Scientist: The target is a beta/gamma crystallin from Roseateles: MFRKPYLMIKQLALVAGLVLAASANAQQWDGSNTGQITTIDVTNAENFGFRVYLDGRPLCTNGPAWAYLNGSDSNYKTYVSLLMMARAMDRPVLIYTSKDQYGYCKIGYVSMQG

The starting binder is: MLDEIVKSLKIYLYKNGKIVRSFTIKPGEATTKRMLDAVDIFVEAVDNFVDEDISVEVETSNGKYRISSKDGDLKFEKIQ

Structure prediction before any mutation:
């Protein structure tokens, strides 16, 4: 069981909403796709446990129709925040992935579009 | 509730007391605790960057629960 703050004081944010455009130029990518997020699938955090689907097309060469993050992945919280915000706002995303040893598409770059 | 496996989870966003958008997260045999860890990341983003309130409905084998946020406070209630 983890503790959650049940009383939070909102900080007044004077800057507009979440807009993140980040370039991850340090990695070679196996694939990319741009589109609306159609499904977010959540399972065990270390079993490819945050998954996004765009339009059914693979997100890396010969990969499944989803791309993933594990809870221990670098920048996990930022990626999850951006992907869920894009889904909530119906904004397209550009996603680049690296193919892992299991043939799955690991998320390594996200850009909220539109 | 936290150790229960989620059957369904839906997120509602409100502005001025009205639903402005909603979407589902598919549970892949995840516990309520696991699902809420992901939702908490999203709630923080909404609180920091968007002037909208969030409600979450979670169904497990033991019933349906509503989780809401108003001015950053989380409220939990069993609704079925």
């Amino acid at each position: 069981m983890f503790r959650k703050p049940y009383l939070m004081i909102k900080q007044l944010a004077l800057v507009a909403g979440l807009v993140l455009a980040a370039s991850a130029n340090a990695q070679q990518w196996d694939g990319s796709n741009t589109g609306q997020i159609t499904t977010i699938d959540v399972t065990n955090a270390e079993n490819f446990g945050f998954r996004v689907y765009l339009d059914g097309r693979p997100l890396c060469t010969n990969g499944p129709a989803w791309a993933y993050l594990n809870g221990s992945d670098s920048n996990y919280k930022t990626y999850v925040s951006l992907l869920m915000m894009a889904r909530a706002m119906d904004r397209p995303v550009l996603i680049y992935t690296s193919k892992d040893q299991y043939g799955y598409c690991k998320i390594g770059y996200v850009s909220m579009q539109g | 509730m936290l150790d229960e496996i989620v059957k369904s989870l839906k997120i509602y966003l409100y502005k001025n007391g009205k639903i402005v958008r909603s979407f589902t997260i598919k549970p892949g045999e995840a516990t309520t605790k696991r699902m809420l860890d992901a939702v908490d990341i999203f709630v923080e983003a909404v609180d920091n960057f968007v002037d909208e309130d969030i409600s979450v409905e979670v169904e497990t084998s033991n019933g349906k629960y509503r989780i809401s946020s108003k001015d950053g406070d989380l409220k939990f209630e069993k609704i079925q």

All structures and binding effects here are computed predictions, not laboratory measurements.

Does a variant with the binder swaps R21K, K33R and F42L gain or lose affinity?

Colleague: R21 rests against target M89, K33 has no steady contact, and F42, on the binder's first helix, lies against target M84, M85 and A88. The variant is predicted to lose a great deal of affinity. It has no reliable bound position, and the loss can't be assigned to any one swap. The starting sequence remains the working design.

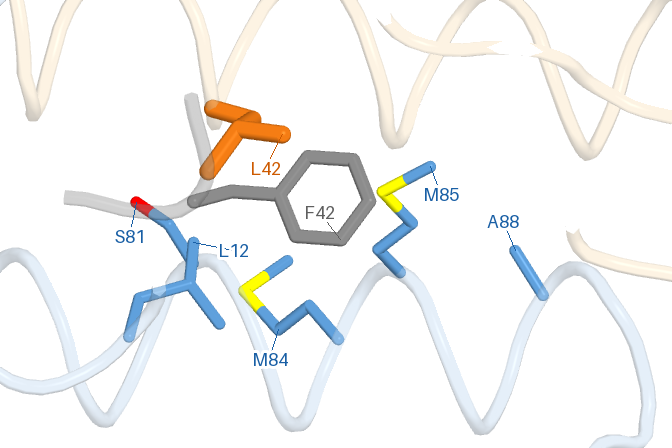
F42L is shown with target L12, S81, M84, M85 and A88, with the old side chain gray, the new one orange and target residues blue. Dashes in these pictures mark polar contacts in a single prediction; the text counts only contacts that most of the models share.

Scientist: How would F42N alone change the binder's engagement with the target?

Colleague: It removes the ring from that same helical patch of the target, and predicted engagement weakens sharply. No dependable pose emerges. Asparagine is small and polar, so it is probably a poor partner for two methionines and an alanine.

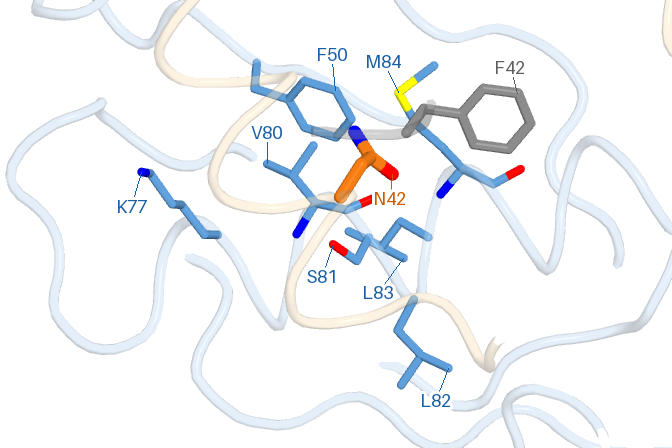
F42N is overlaid on the earlier pose, with target residues including V80, S81 and M84.

Scientist: Suppose someone swaps in E29G. Is that an upgrade for binding?

Colleague: E29 sits in a binder loop with no steady target contact. Yes, the prediction is a large upgrade, and this becomes the working design. G29 only grazes target N44, the pose shifts, and binder G28 loses a backbone hydrogen bond to target T43. Those contacts don't explain the gain. Glycine may let the loop adopt a shape that other residues resist.

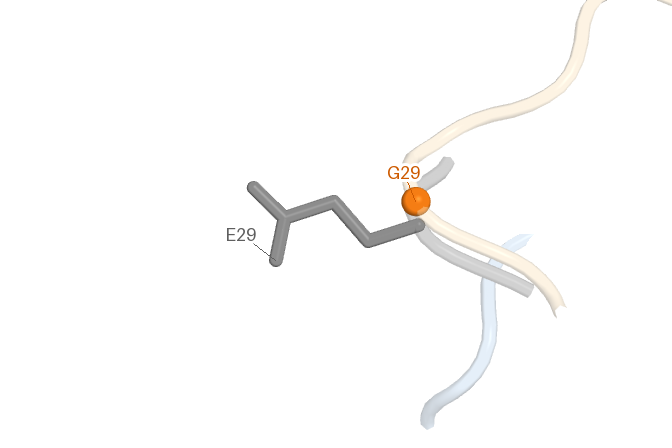
E29G is shown with no target residue close enough to draw.

Scientist: What do R21K, R34V and V46I together do to binding?

Colleague: R21 touches target M89. In the binder's helix, R34 lies against target V42 and hydrogen-bonds to the backbone of target T43 and G49, while V46 brushes target M85. The swaps badly impair predicted binding and are dropped.

K21 forms a salt bridge with target D90 but sits near the like-charged target R87. V34 touches target T43, I46 settles against target M85, and binder G28 regains its bond to target T43. Valine can't make arginine's side-chain hydrogen bonds, a plausible cost, though this variant doesn't isolate it.

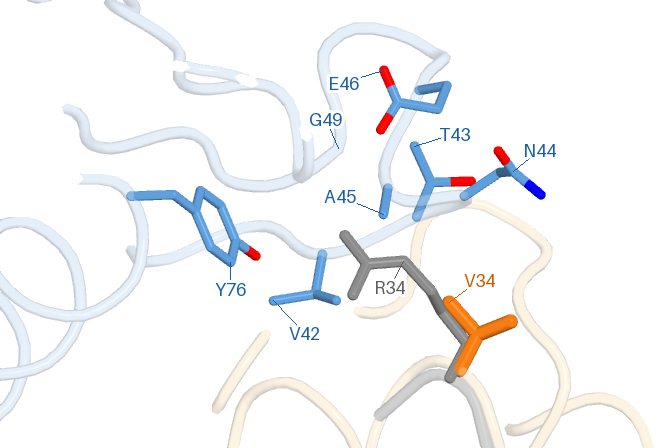
R34V is shown with target residues including V42, T43 and G49.

Scientist: Does R21L by itself gain or lose affinity compared with the working design?

Colleague: It replaces the arginine on the binder's second strand that meets target M89. Predicted affinity falls steeply, and the binder can't be placed with confidence. Leucine normally suits methionine, so arginine probably offers more than nonpolar contact, perhaps its reach or its charge near target D90.

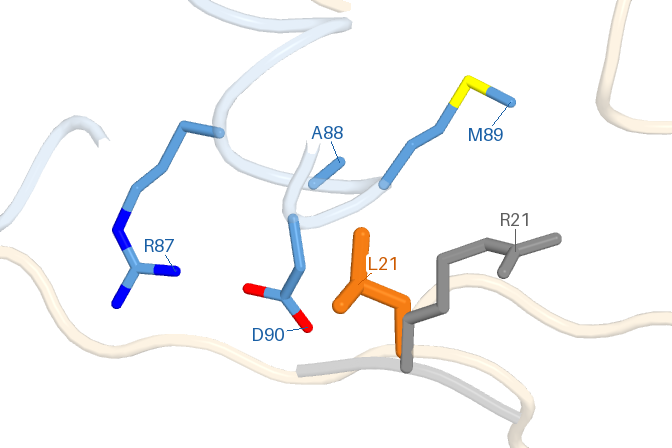
R21L is overlaid on the earlier pose, with target R87, A88, M89 and D90.

Scientist: How would F42R change engagement?

Colleague: F42 still covers target M84, M85 and A88. Modelled engagement is far weaker with arginine, and no clear pose remains. Burying a charge against that nonpolar patch is likely to be costly.

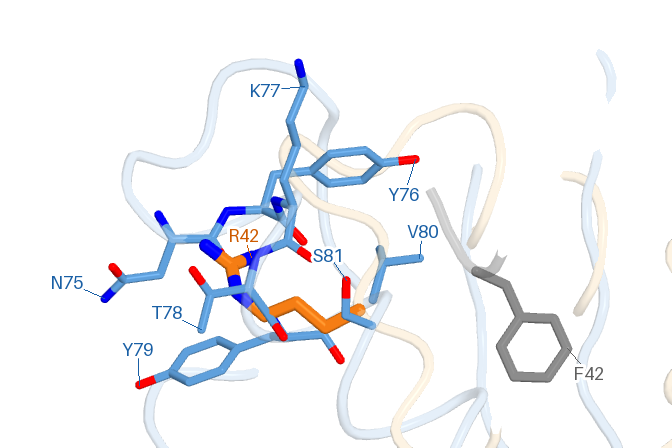
F42R is overlaid on the earlier pose, with target residues including Y76, K77, V80 and S81.

Scientist: Would F42Y be an upgrade?

Colleague: It adds just a hydroxyl to the ring on those same target residues. No, it is a severe predicted downgrade, again without a trustworthy pose. Being aromatic apparently isn't enough: the site may lack room for the hydroxyl, or a hydrogen-bond partner for it. F42 stays.

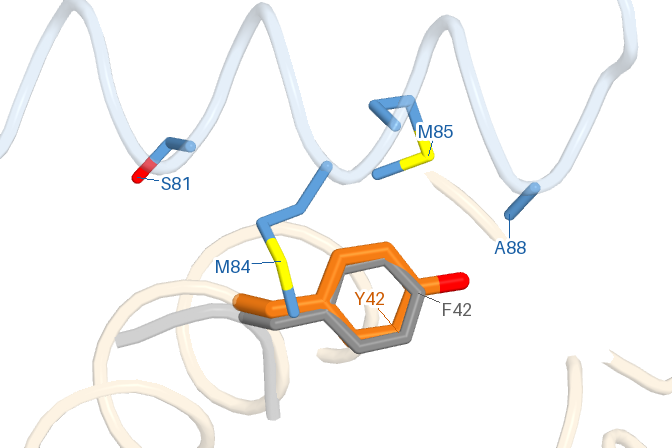
F42Y is overlaid on the earlier pose, with target S81, M84, M85 and A88.

Scientist: Explain what G29S does to binding.

Colleague: The loop glycine makes only glancing contact with target N44. Serine greatly impairs predicted binding and leaves the binder's placement uncertain. Since glutamate and serine both fare much worse than glycine, the loop probably needs glycine's backbone freedom or its lack of bulk.

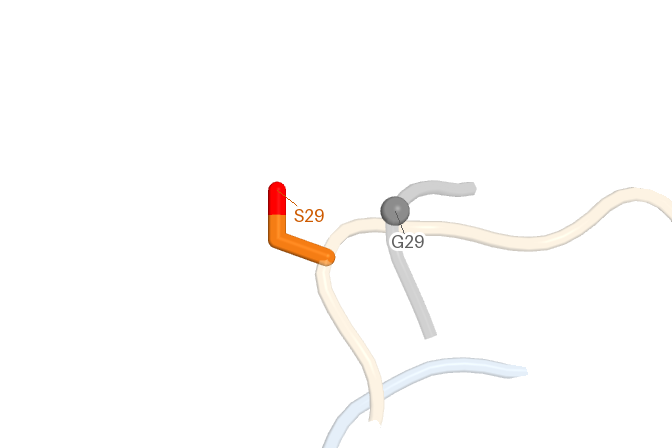
G29S is shown with no target residue near enough to draw.

Scientist: Does a variant with I25V, G28K and A38V gain or lose affinity?

Colleague: I25, on the second strand, contacts target I40, V42 and M84. G28, in the loop, shares a backbone hydrogen bond with target V42. A38, in the helix, scarcely reaches target V42, F50, V80 and M84. The variant gains predicted affinity, and all three swaps enter the working design.

V25 keeps target I40 and V42 but loses M84. K28 retains the backbone bond, adds another to target T43 and leans on target D41. V38 now fits against target V42, F50 and M84, while binder A30 loses touch with target T43. Fuller packing at binder positions 28 and 38 could both help, but this variant can't divide the credit.

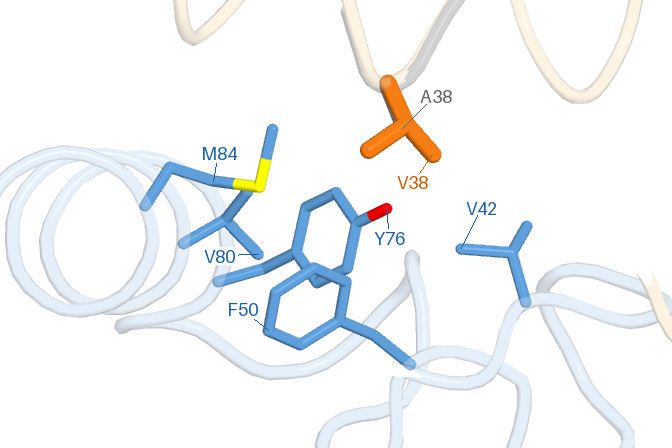
A38V is shown with the old binder overlaid on the new pose, beside target V42, F50, Y76, V80 and M84.

Scientist: How would K28E change engagement?

Colleague: K28 lies against target D41, with backbone bonds to target V42 and T43. Predicted engagement is about unchanged, so lysine stays. The pose shifts, but E28 keeps both bonds and touches target D41 and T43, despite sharing the aspartate's negative charge. That suggests charge matters little here.

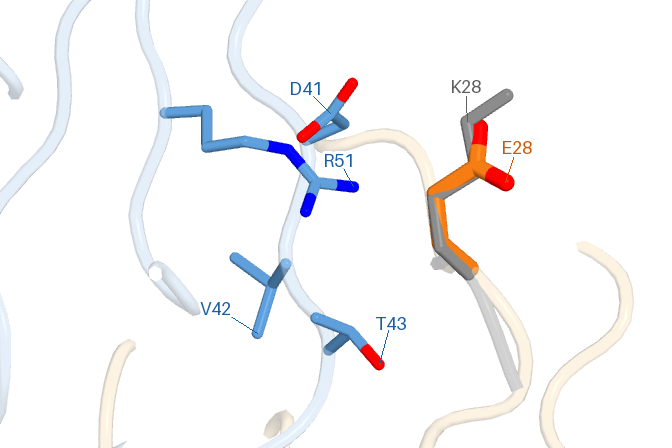
K28E is shown with target D41, V42, T43 and R51.

Scientist: Suppose someone swaps in E44D. Is that an upgrade?

Colleague: E44 is on the binder's helix and has no consistent target contact. No, the prediction is more of a wash, and E44 stays. D44 finds no steady partner either, although the pose shifts and binder A30 meets target V42. Shortening an acidic side chain that doesn't engage the target probably changes little.

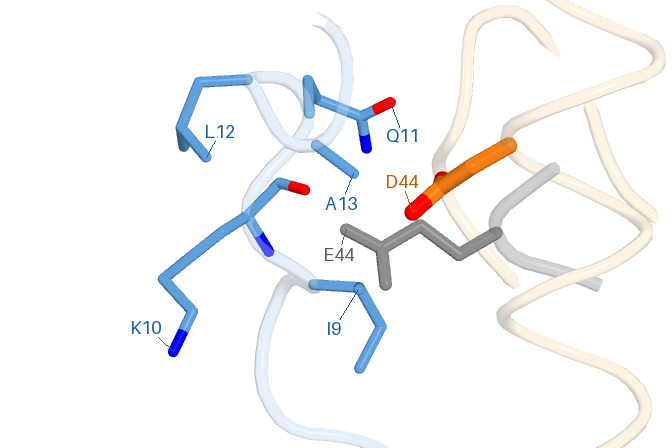
E44D is shown with target I9, K10, Q11, L12 and A13.

Scientist: What do R21H, E44R and L74Q do to binding?

Colleague: In the working design, R21 just skims target A88 and M89. Neither E44 nor L74, on the binder's fifth strand, steadily touches the target. The combination strongly impairs predicted binding and yields no reliable pose. Losing arginine 21 would fit the R21L result, but the other swaps could also contribute, perhaps by disturbing the binder's fold.

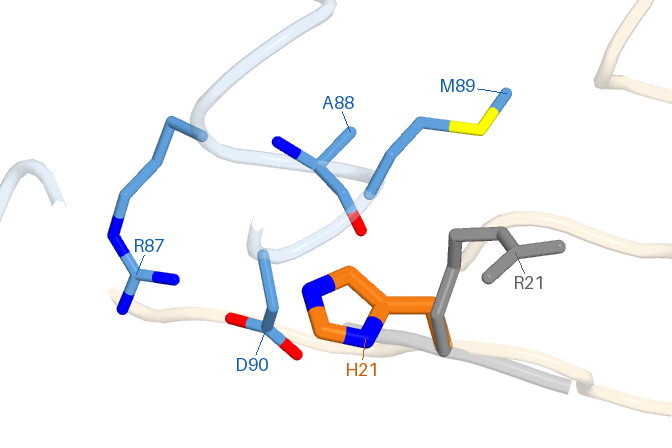
R21H is overlaid on the earlier pose, with target R87, A88, M89 and D90.

Scientist: Does S68T gain or lose affinity?

Colleague: S68, on the binder's fourth strand, has no lasting target contact. Predicted affinity is roughly conserved, and serine stays. Threonine makes no steady contact either, so its extra methyl group probably has little bearing on the interface.

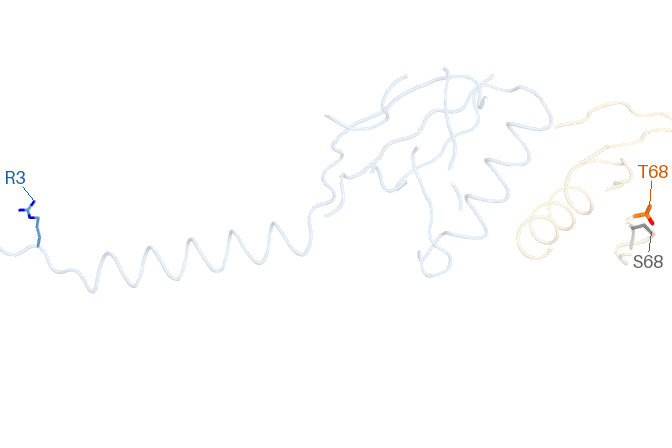
S68T is shown with target R3.

Scientist: How would K26E change engagement?

Colleague: K26, on the second strand, rests on target T39 and D41 and pairs its backbone with target I40 and V42. The swap strengthens predicted engagement and joins the working design.

E26 keeps the backbone bonds and the contact with target D41, but loses target T39. Binder A30 gains contacts with target V42, T43 and N44. Meanwhile, binder R34 loses a contact with target A45 and a hydrogen bond to target Y76, and binder V50 leaves target M89. An acid beside an aspartate offers no obvious benefit, so the gain may come from the neighboring loop seating better.

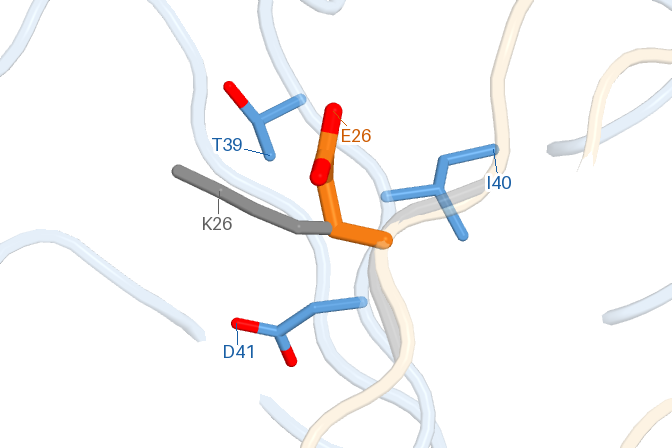
K26E is shown with target T39, I40 and D41.

Scientist: Would K28G be an upgrade?

Colleague: K28 now touches target D41 and T43 and bonds to the backbone of target V42. No, it is a predicted downgrade. Glycine keeps the backbone bond but loses the packing. Since glutamate does about as well as lysine, this position seems to benefit from a side chain long enough to lie against the target.

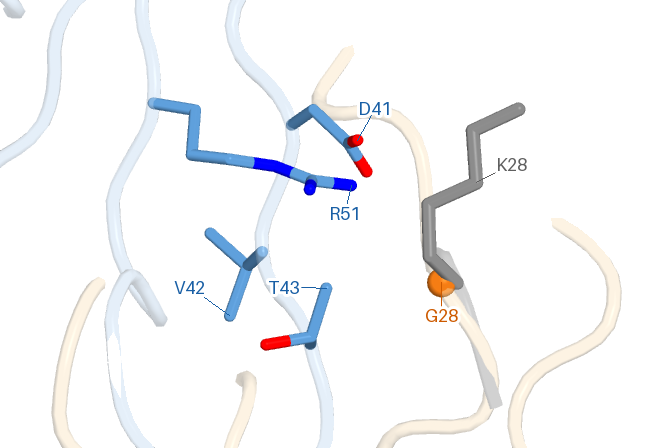
K28G is shown with target D41, V42, T43 and R51.

Scientist: Explain what R21Q, F23Y and A45L do to binding.

Colleague: R21 contacts target A88, its strand neighbor F23 lies on target M84, R87 and A88, and binder A45, in the helix, lightly touches target S81 and M85. Together the swaps severely impair predicted binding, leaving no convincing pose. The lost arginine, an awkward hydroxyl or crowding by leucine could each be responsible.

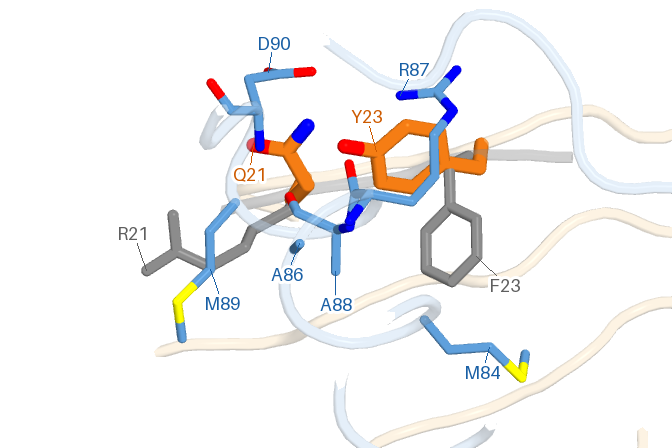
F23Y and R21Q are overlaid on the earlier pose, with target residues including M84, R87, A88 and M89.

Scientist: Which design comes out best overall?

Colleague: The one carrying I25V, K26E, G28K, E29G and A38V. It is predicted to bind far better than the start, with a confidently modelled interface.

Its sequence is: MLDEIVKSLKIYLYKNGKIVRSFTVEPKGATTKRMLDVVDIFVEAVDNFVDEDISVEVETSNGKYRISSKDGDLKFEKIQ

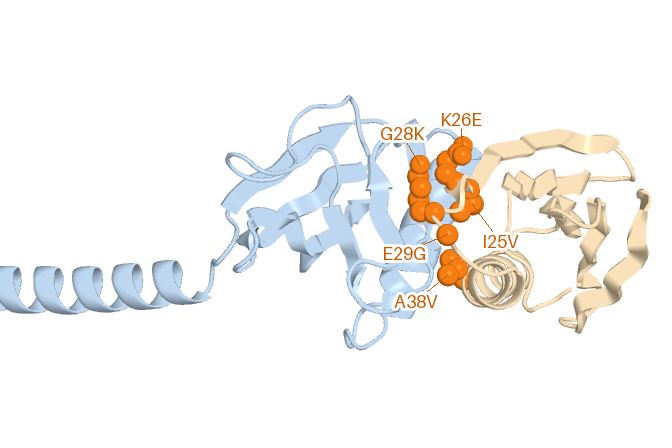
The final complex shows the target in pale blue and the binder in pale orange, with side chains that differ from the start as orange spheres.

Scientist: What does this target want from a binder?

Colleague: The predictions favor a binder that holds two neighboring surfaces. Along target I40 to N44, binder E26 and K28 supply backbone hydrogen bonds, while binder V25, A30, M35 and V38 gather around target V42. Binder R34 bonds to the nearby target backbone. Glutamate is favored over lysine at binder position 26, a long side chain of either charge at 28, and glycine at 29.

On the target's helix, the predictions favor nonpolar cover: binder F42 on target M84, M85 and A88, with binder F23 alongside and binder I41 on target Y76, K77, V80 and S81. Arginine is preferred at binder position 21, at that patch's edge. Support for binder F23, V25, R34 and V38 comes only from contacts and combined swaps, and for A30, M35 and I41 from contacts alone.

Conservative swaps at binder positions 44 and 68 make little predicted difference. The predictions argue against replacing R21 or G29, stripping the side chain from 28, or putting a polar or charged group at 42, even tyrosine's single hydroxyl.